Interviewer: The target is the UPF0102 protein X474_05150 from Desulfarculaceae: MAGRIPQKRGTLAEKWVAAQLIKAGYTIEATNRRLGGGEIDIICLDGPVLVFLEVKSRSRNQYGLPEEAVDQHKRARLINAATAYLAQREGPVPLCRFDVAAVQMEQGRPQALRLIKDAFRPGD

The starting nanobody, numbered sequentially along its chain, is: QVQLQESGGGLVQAGGSLRLSCAASGNISSILYSGWYRQAPGKEREFVAGIFNRGTKYADSVKGRFTISRDNAKNTVYLQMNSLKPEDTAVYYCAARLWGGSGYYWGQGTQVTVSS

Backbone model:
């Protein structure tokens, strides 16, 4: 531990996803925001749409559908965090959605991204 | 679809108070944001106050005088307006924005007139 700086927030997968989104034309507005009793991994703009993005890493030992789902407790925390963020954000309330970025990890490195747009809505 | 119905407007003397109500029906579980806007004759519609699950926003001109609140059991948003001034005279509109939708849903408006 001597001589090492503690790692800041943001996993390797999260940082890699942010880079992929920038290359795809998204604008990153914030990362790793904690507020409203929850945390949002990435907040970004897909054109006029403000996206609250959850990053999920998966391996060969996991089946896609269960890992891609966001359970009800996590949804509630994400909704609370997103609305707290919007209350502090300047300007008109934009169109908003929740996405999931499913990252395939191989040998500890991100290899592929599957972006699941509009992964859930409040009231589903 | 969401339907919004305002009530509680009227005539009041300067310095007085009014409470506006906005009852929502339809697909209310998808509401992300509810707000109050107002439009005086010859002017653009302007933001007054807004409410989310976590947090509220106010226009600078109404801070400290107006309070937005919500009763989830009644699906109703309120605007308590205190220390009213003649410049608060306007038609007040309730608005909502849904998750995943486009644009705003609007009520029909309720007139507020503040006499000197």
């Amino acid at each position: 531990m001597a001589g090492r700086i503690p790692q800041k927030r943001g996993t390797l997968a999260e940082k890699w996803v942010a880079a992929q989104l920038i290359k795809a034309g998204y604008t990153i507005e914030a990362t790793n925001r904690r507020l409203g009793g929850g945390e949002i991994d990435i907040i970004c703009l897909d054109g006029p749409v403000l996206v609250f993005l959850e990053v999920k890493s998966r391996s060969r030992n996991q089946y896609g559908l269960p890992e891609e789902a966001v359970d009800q407790h996590k949804r509630a925390r994400l909704i609370n965090a997103a609305t707290a963020y919007l209350a502090q954000r300047e300007g008109p309330v934009p169109l908003c959605r929740f996405d999931v970025a499913a990252v395939q990890m191989e040998q500890g490195r991100p290899q592929a991204l599957r972006l699941i747009k509009d992964a859930f809505r409040p009231g589903d | 679809q969401v339907q919004l119905q305002e009530s509680g407007g009227g005539l009041v003397q300067a310095g007085g108070s009014l409470r506006l109500s906005c009852a929502a029906s339809g697909n209310i579980s998808s509401i992300l944001y509810s707000g109050w806007y107002r439009q005086a004759p010859g002017k653009e519609r302007e933001f007054v106050a807004g409410i989310f699950n976590r947090g509220t926003k106010y226009a600078d001109s109404v801070k400290g005088r107006f309070t937005i609140s919500r009763d989830n059991a009644k699906n109703t948003v309120y605007l308590q307006m205190n220390s009213l001034k003649p410049e608060d005279t306007a038609v007040y509109y309730c608005a909502a924005r849904l998750w995943g939708g486009s644009g705003y849903y609007w009520g029909q408006g309720t007139q507020v007139t503040v006499s000197s």

Designer: All structures and binding outcomes here are computed predictions, not laboratory measurements.

Interviewer: What happens when the binder's Tyr33, in CDR1, goes to Val?

Designer: Predicted affinity increases. Tyrosine rests against the target's Val93, while valine has no lasting contact, and the binder's Leu32 now reaches Val93. The smaller side chain may let the loop settle differently, though contacts are lost elsewhere and the gain has no clear explanation. This becomes the working design.

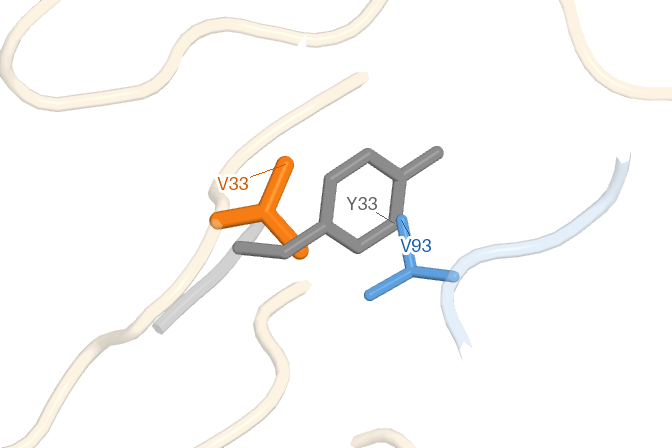
Tyr33 to Val near the target's Val93, with the old side chain gray, the new one orange and target residues blue. Only one of the repeated predictions is pictured each time, with dashes for its possible hydrogen bonds; the description keeps to bonds found in a majority of the models.

Interviewer: And Phe52 to Trp, in CDR2?

Designer: That is strongly disfavored by the calculation. Phenylalanine covers a largely hydrophobic patch of the target: Thr83, Leu86 and Ala87 on a helix, and Val93 on the following loop. Tryptophan gives no reliable binding arrangement, suggesting that the patch is particular about shape.

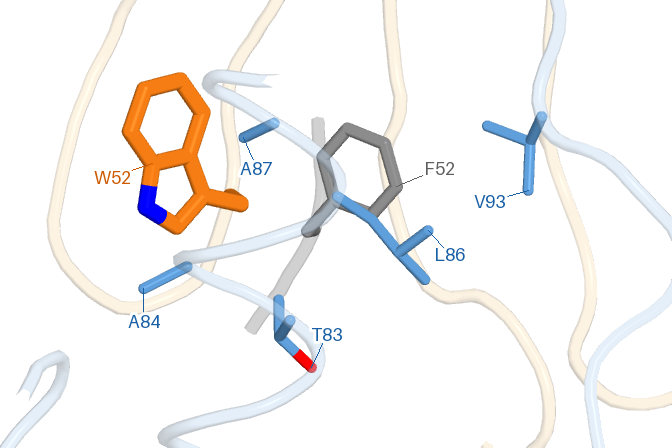
Phe52 to Trp, with the target's Thr83, Leu86, Ala87 and Val93.

Interviewer: What about Thr56 to Ser?

Designer: Predicted affinity is essentially unchanged. Both residues only graze the target's Ala87, so the lost methyl probably does little. Thr56 stays.

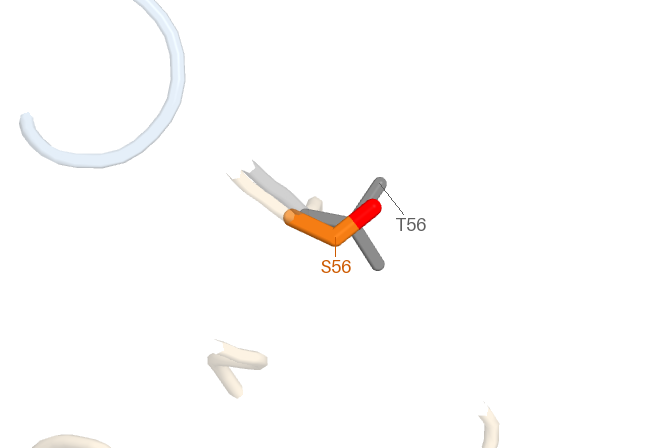
Thr56 to Ser, with no target residue near enough to draw.

Interviewer: Next door, Arg54 to Lys?

Designer: It is predicted to bind about as well. Lysine gives up the contacts with the target's Gly36, but still lies against Asn80 and Ala84 and keeps the main-chain hydrogen bonds to Thr83 and Ala84. Those bonds need no arginine tip, which may explain the tolerance. The working design retains Arg54.

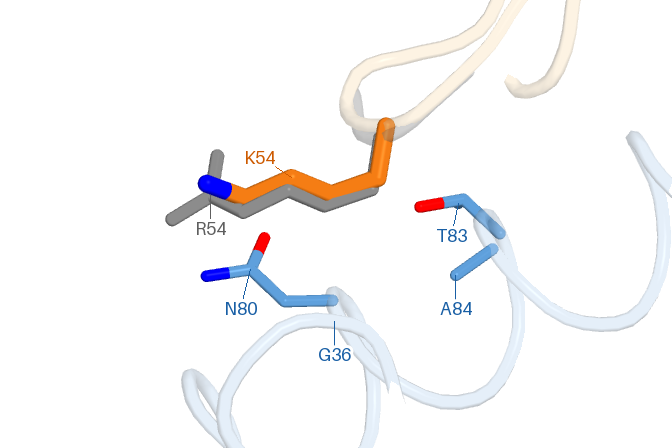
Arg54 to Lys, with the target's Gly36, Asn80, Thr83 and Ala84.

Interviewer: How do Ser29 to Asn, Arg54 to His and Trp99 to Tyr fare together?

Designer: The design is expected to be a much weaker binder, and the model cannot place it with confidence. In the working design, Trp99 in CDR3 spreads across the target's Thr83, Cys96, Phe98 and Pro122, whereas Ser29 is peripheral. A smaller ring might cover that surface poorly, but the swaps cannot be separated.

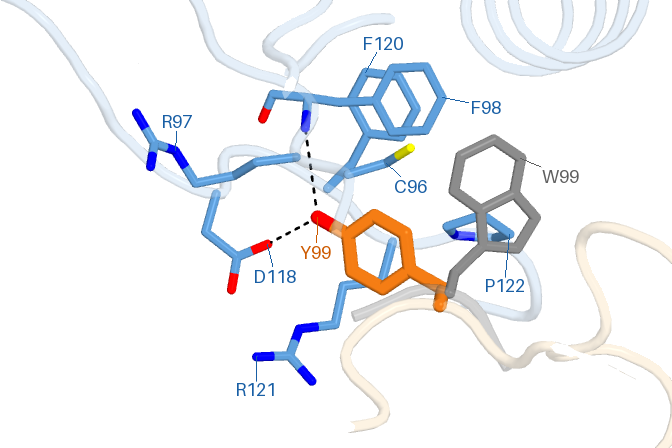
Trp99 to Tyr, with the target's Cys96, Phe98 and Pro122 among the residues drawn.

Interviewer: And Ser29 to Ala, Phe52 to Thr and Tyr104 to Ser?

Designer: Predicted affinity is far lower, with no dependable pose. Ser29 and Tyr104 contribute little direct contact, so suspicion falls on replacing the binder's Phe52 ring with a short, polar side chain. That remains an inference.

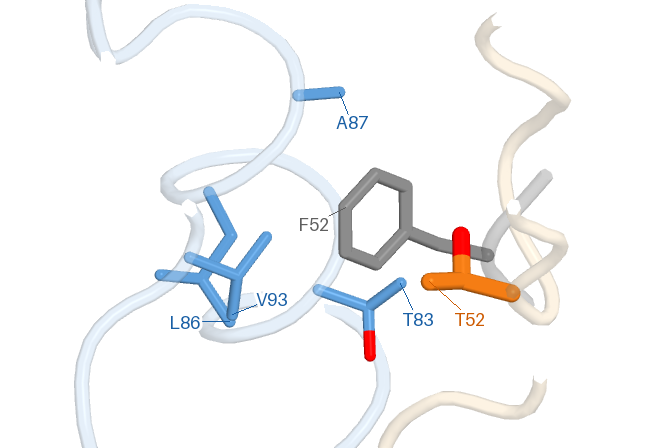
Phe52 to Thr, with the target's Thr83, Leu86, Ala87 and Val93.

Interviewer: What does Lys57 to Arg do, in CDR2?

Designer: Predicted affinity decreases sharply. Lysine lies over the target's Ala87 and hydrogen-bonds to the backbone of Arg89 and Gly91, just past the helix. Arginine keeps the charge, yet no convincing complex emerges. Its broad, flat tip may not fit where a compact amine does.

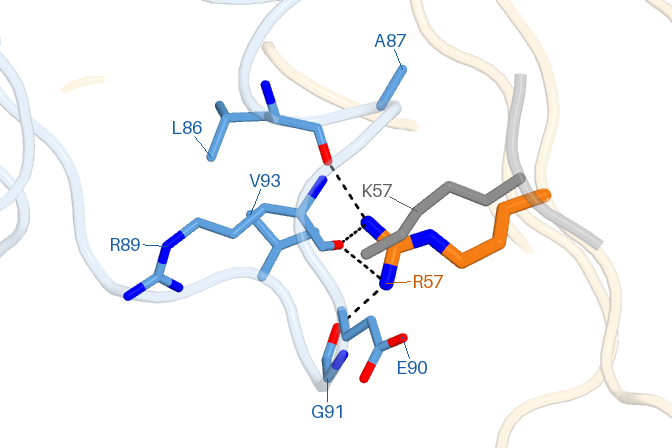
Lys57 to Arg, with the target's Ala87, Arg89 and Gly91 and their neighbors.

Interviewer: How about Asn53 to Ile?

Designer: It is predicted to bind much worse. Asparagine sits against the target's Thr83, and with isoleucine the binder's placement becomes uncertain. A branched hydrophobe may crowd the helix or disturb the CDR2 turn.

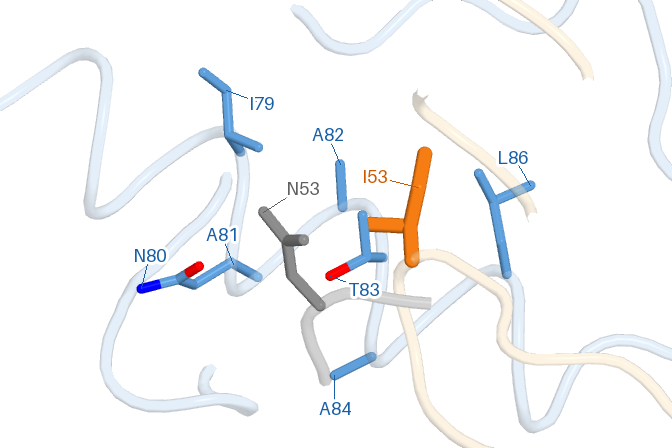
Asn53 to Ile, laid onto the earlier design's pose, with the target's Thr83 and surrounding residues.

Interviewer: Take Leu32 to Phe, Arg54 to Asn and Gly100 to Val.

Designer: The calculation heavily disfavors that set, and yields no trustworthy pose. Leu32 normally touches the target's Leu86 and Val93, Arg54 runs along the helix, and Gly100 skims Leu95, Cys96 and Arg121. Added bulk at 32 or 100 could be the trouble, but no single swap can be blamed.

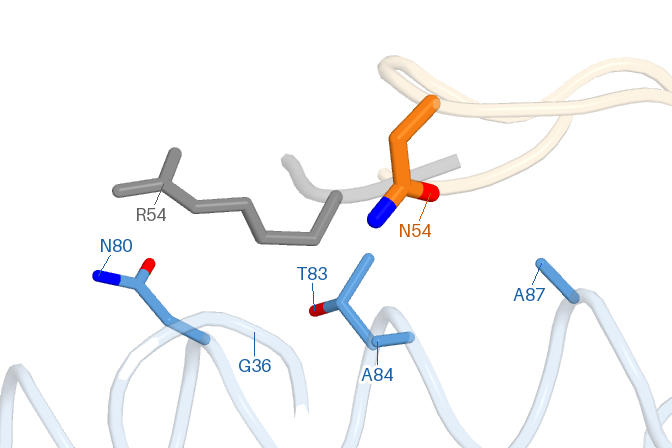
Arg54 to Asn, with the target's Gly36, Asn80, Thr83, Ala84 and Ala87.

Interviewer: And Arg54 to Phe, Gly55 to Thr and Gly100 to Ile?

Designer: Predicted affinity is much lower. Thr55 meets the target's Ala87, and Ile100 reaches Leu86, Cys96 and Phe98, with a backbone bond to Cys96. However, Phe54 loses arginine's contacts, Lys57 loses its bond to the target's Gly91, and Leu32 and Trp99 each lose a partner. The new packing seems to come at the expense of the existing fit.

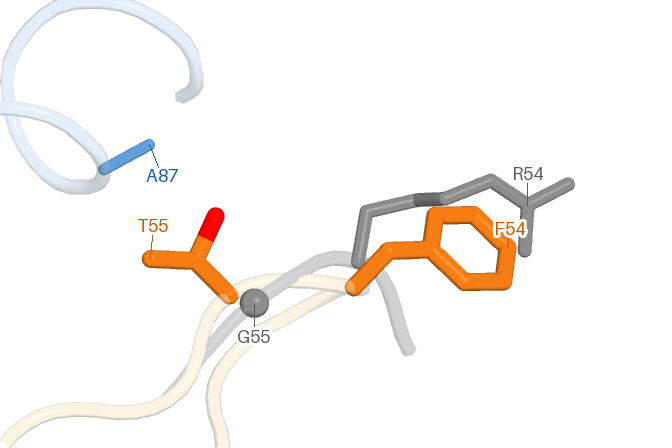
Arg54 to Phe and Gly55 to Thr near the target's Ala87, with the old binder laid onto the new pose.

Interviewer: What comes of Arg97 to Pro, in CDR3?

Designer: It is expected to be a weaker binder. Arginine hydrogen-bonds to the backbone of the target's Val93 and Pro94, while proline has no donor and makes no stable contact. The binder's Arg54 also loses its main-chain bonds to the helix, and a few new contacts elsewhere apparently fail to compensate.

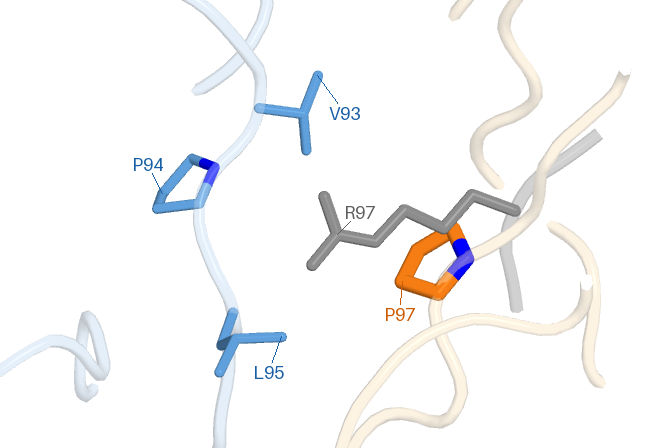
Arg97 to Pro, with the target's Val93, Pro94 and Leu95.

Interviewer: And Gly55 to Tyr, in CDR2?

Designer: This swap is favored by the calculation. Glycine hardly reaches the target's Ala87, but tyrosine lies across Thr83, Ala84 and Ala87, whose small side chains plausibly leave room for a ring. The binder's Asn53 gains a hydrogen bond to Thr83, and its Val33 and framework Phe47 meet Val93 and Pro92 respectively, although Arg54 sheds several contacts. Tyr55 joins the working design.

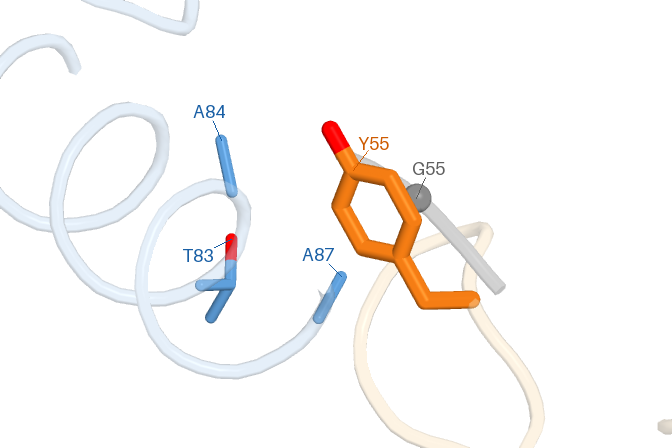
Gly55 to Tyr, with the target's Thr83, Ala84 and Ala87.

Interviewer: From there, Tyr55 to Trp, Trp99 to Phe and Gly101 to Gln?

Designer: That design is predicted to bind far worse, with no well-defined complex. It enlarges the ring on the helix, shrinks the one against the target's Phe52, Cys96 and Phe98, and replaces a glycine that bonds backbone to backbone with Cys96. Any of these could be responsible.

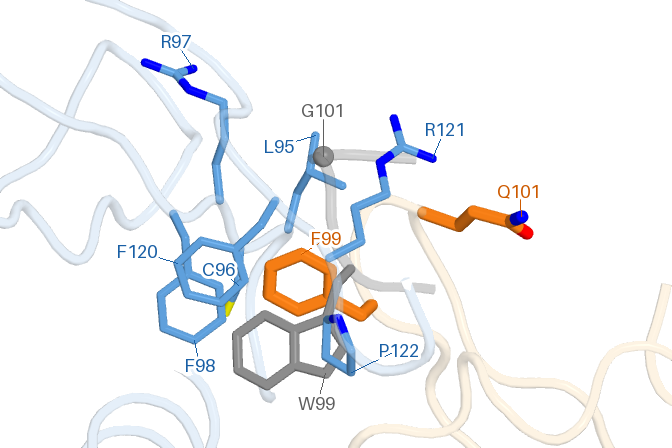
Trp99 to Phe and Gly101 to Gln, with the target's Cys96, Phe98, Arg121 and Pro122 among the residues drawn.

Interviewer: What about the binder's Phe52 to Met?

Designer: Predicted affinity falls steeply. Methionine touches the same target residues, Thr83, Leu86, Ala87 and Val93, but the binder's Asn53 loses its hold on Thr83. The contacts hardly explain so large a drop. Given the tryptophan result too, the site seems to need phenylalanine's particular shape as well as its hydrophobicity.

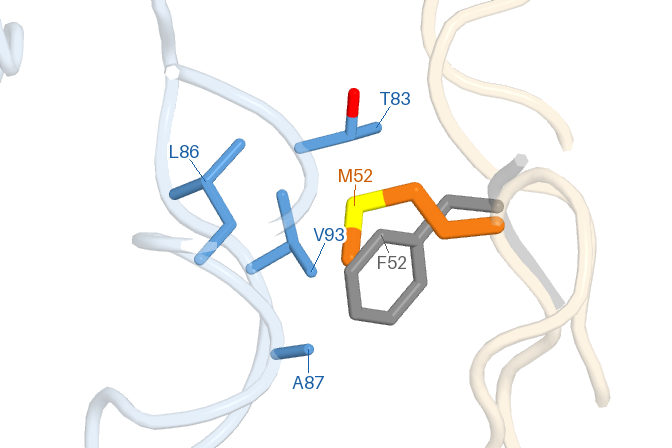
Phe52 to Met, with the target's Thr83, Leu86, Ala87 and Val93.

Interviewer: And Ser30 to Asn, Arg97 to Lys and Tyr104 to Val?

Designer: Predicted affinity is higher. In CDR1, Asn30 trades serine's bond to the backbone of the target's Pro122 for one to Gly123, and nestles against Arg121 and Gly123. Lys97 lets go of Pro94 but keeps the bond to Val93's backbone and the contact with Leu95. Val104 also meets Leu95, where tyrosine only brushed Val93. The credit cannot be divided, and all three enter the working design.

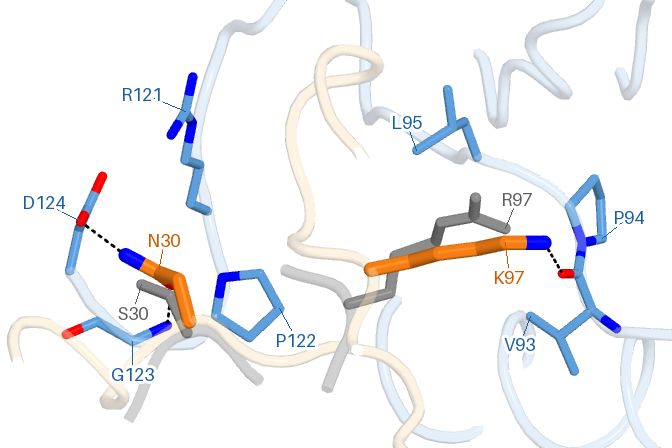
Arg97 to Lys and Ser30 to Asn, with the target's Val93 to Leu95 and Arg121 to Asp124.

Interviewer: How does Gly100 to Ser fare?

Designer: Predicted affinity decreases. Serine keeps the backbone bond to the target's Cys96 and adds a contact with Arg121, but the binder's Trp99 loses its own contact there. Even a small side chain may disturb this close approach to the target's strand, so glycine stays.

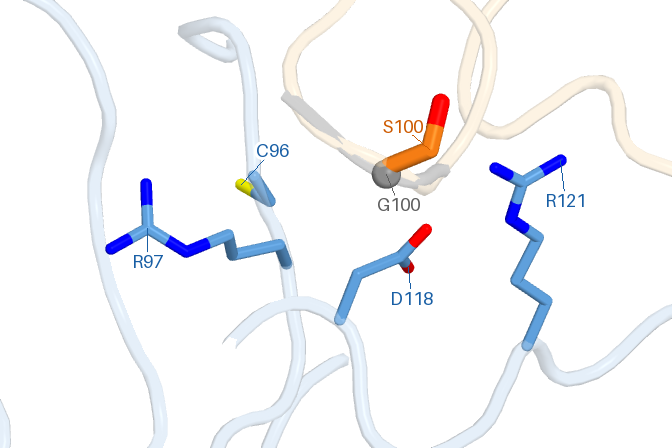
Gly100 to Ser, with the target's Cys96, Arg97, Asp118 and Arg121.

Interviewer: And the binder's Leu98 to Phe?

Designer: The calculation shows no real preference. Leucine only skirts the target's Leu95 and Cys96, and phenylalanine only Cys96, so the side chain probably contributes little. Leu98 stays.

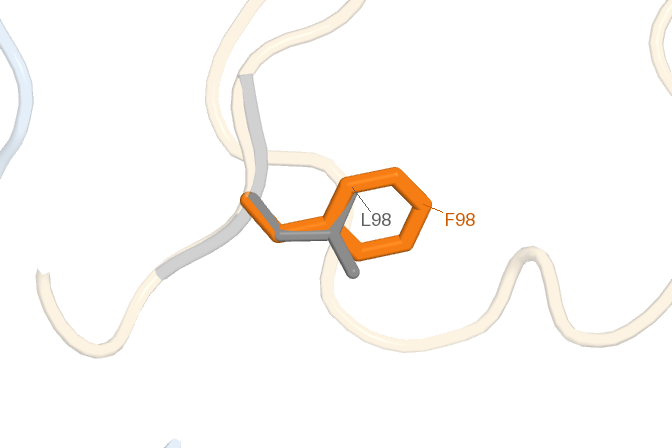
Leu98 to Phe, with no target residue near enough to draw.

Interviewer: Which design comes out best overall?

Designer: The one carrying Ser30 to Asn, Tyr33 to Val, Gly55 to Tyr, Arg97 to Lys and Tyr104 to Val. It is expected to be a much stronger binder than the start, and its interface is modelled with confidence.

Its sequence is: QVQLQESGGGLVQAGGSLRLSCAASGNISNILVSGWYRQAPGKEREFVAGIFNRYTKYADSVKGRFTISRDNAKNTVYLQMNSLKPEDTAVYYCAAKLWGGSGVYWGQGTQVTVSS

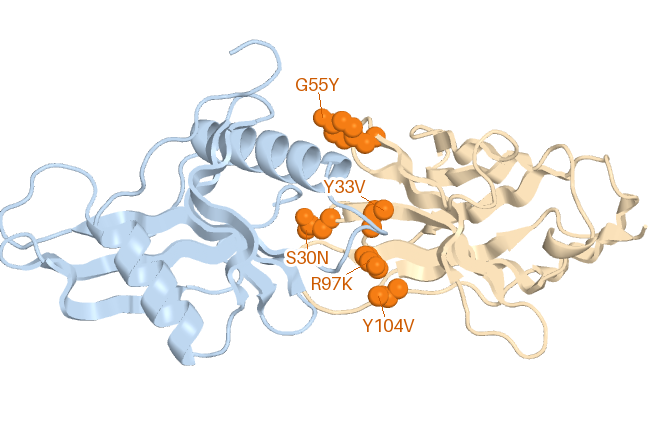
The final complex, with the target pale blue, the binder pale orange and side chains that differ from the start as orange spheres.

Interviewer: So what does this target want from a binder?

Designer: The predictions favor well-fitted aromatics: Phe52 on the target's Leu86, Ala87 and Val93, Tyr55 along the helix, and probably Trp99 by Cys96 and Phe98, though it is never swapped alone. Leu32, Val33 and Val104 add smaller hydrophobic contacts around the target's Val93 and Leu95.

They also favor hydrogen bonds, from Asn53 to the target's Thr83, and to its exposed backbone from Lys57, Asn30, and lysine or arginine at 97. Glycines at 100 and 101 let CDR3 pair with the target's Cys96.

The binder tolerates lysine at 54, serine at 56 and phenylalanine at 98. The predictions argue against replacing its Phe52, and against isoleucine at 53, arginine at 57, proline at 97 or a side chain at 100.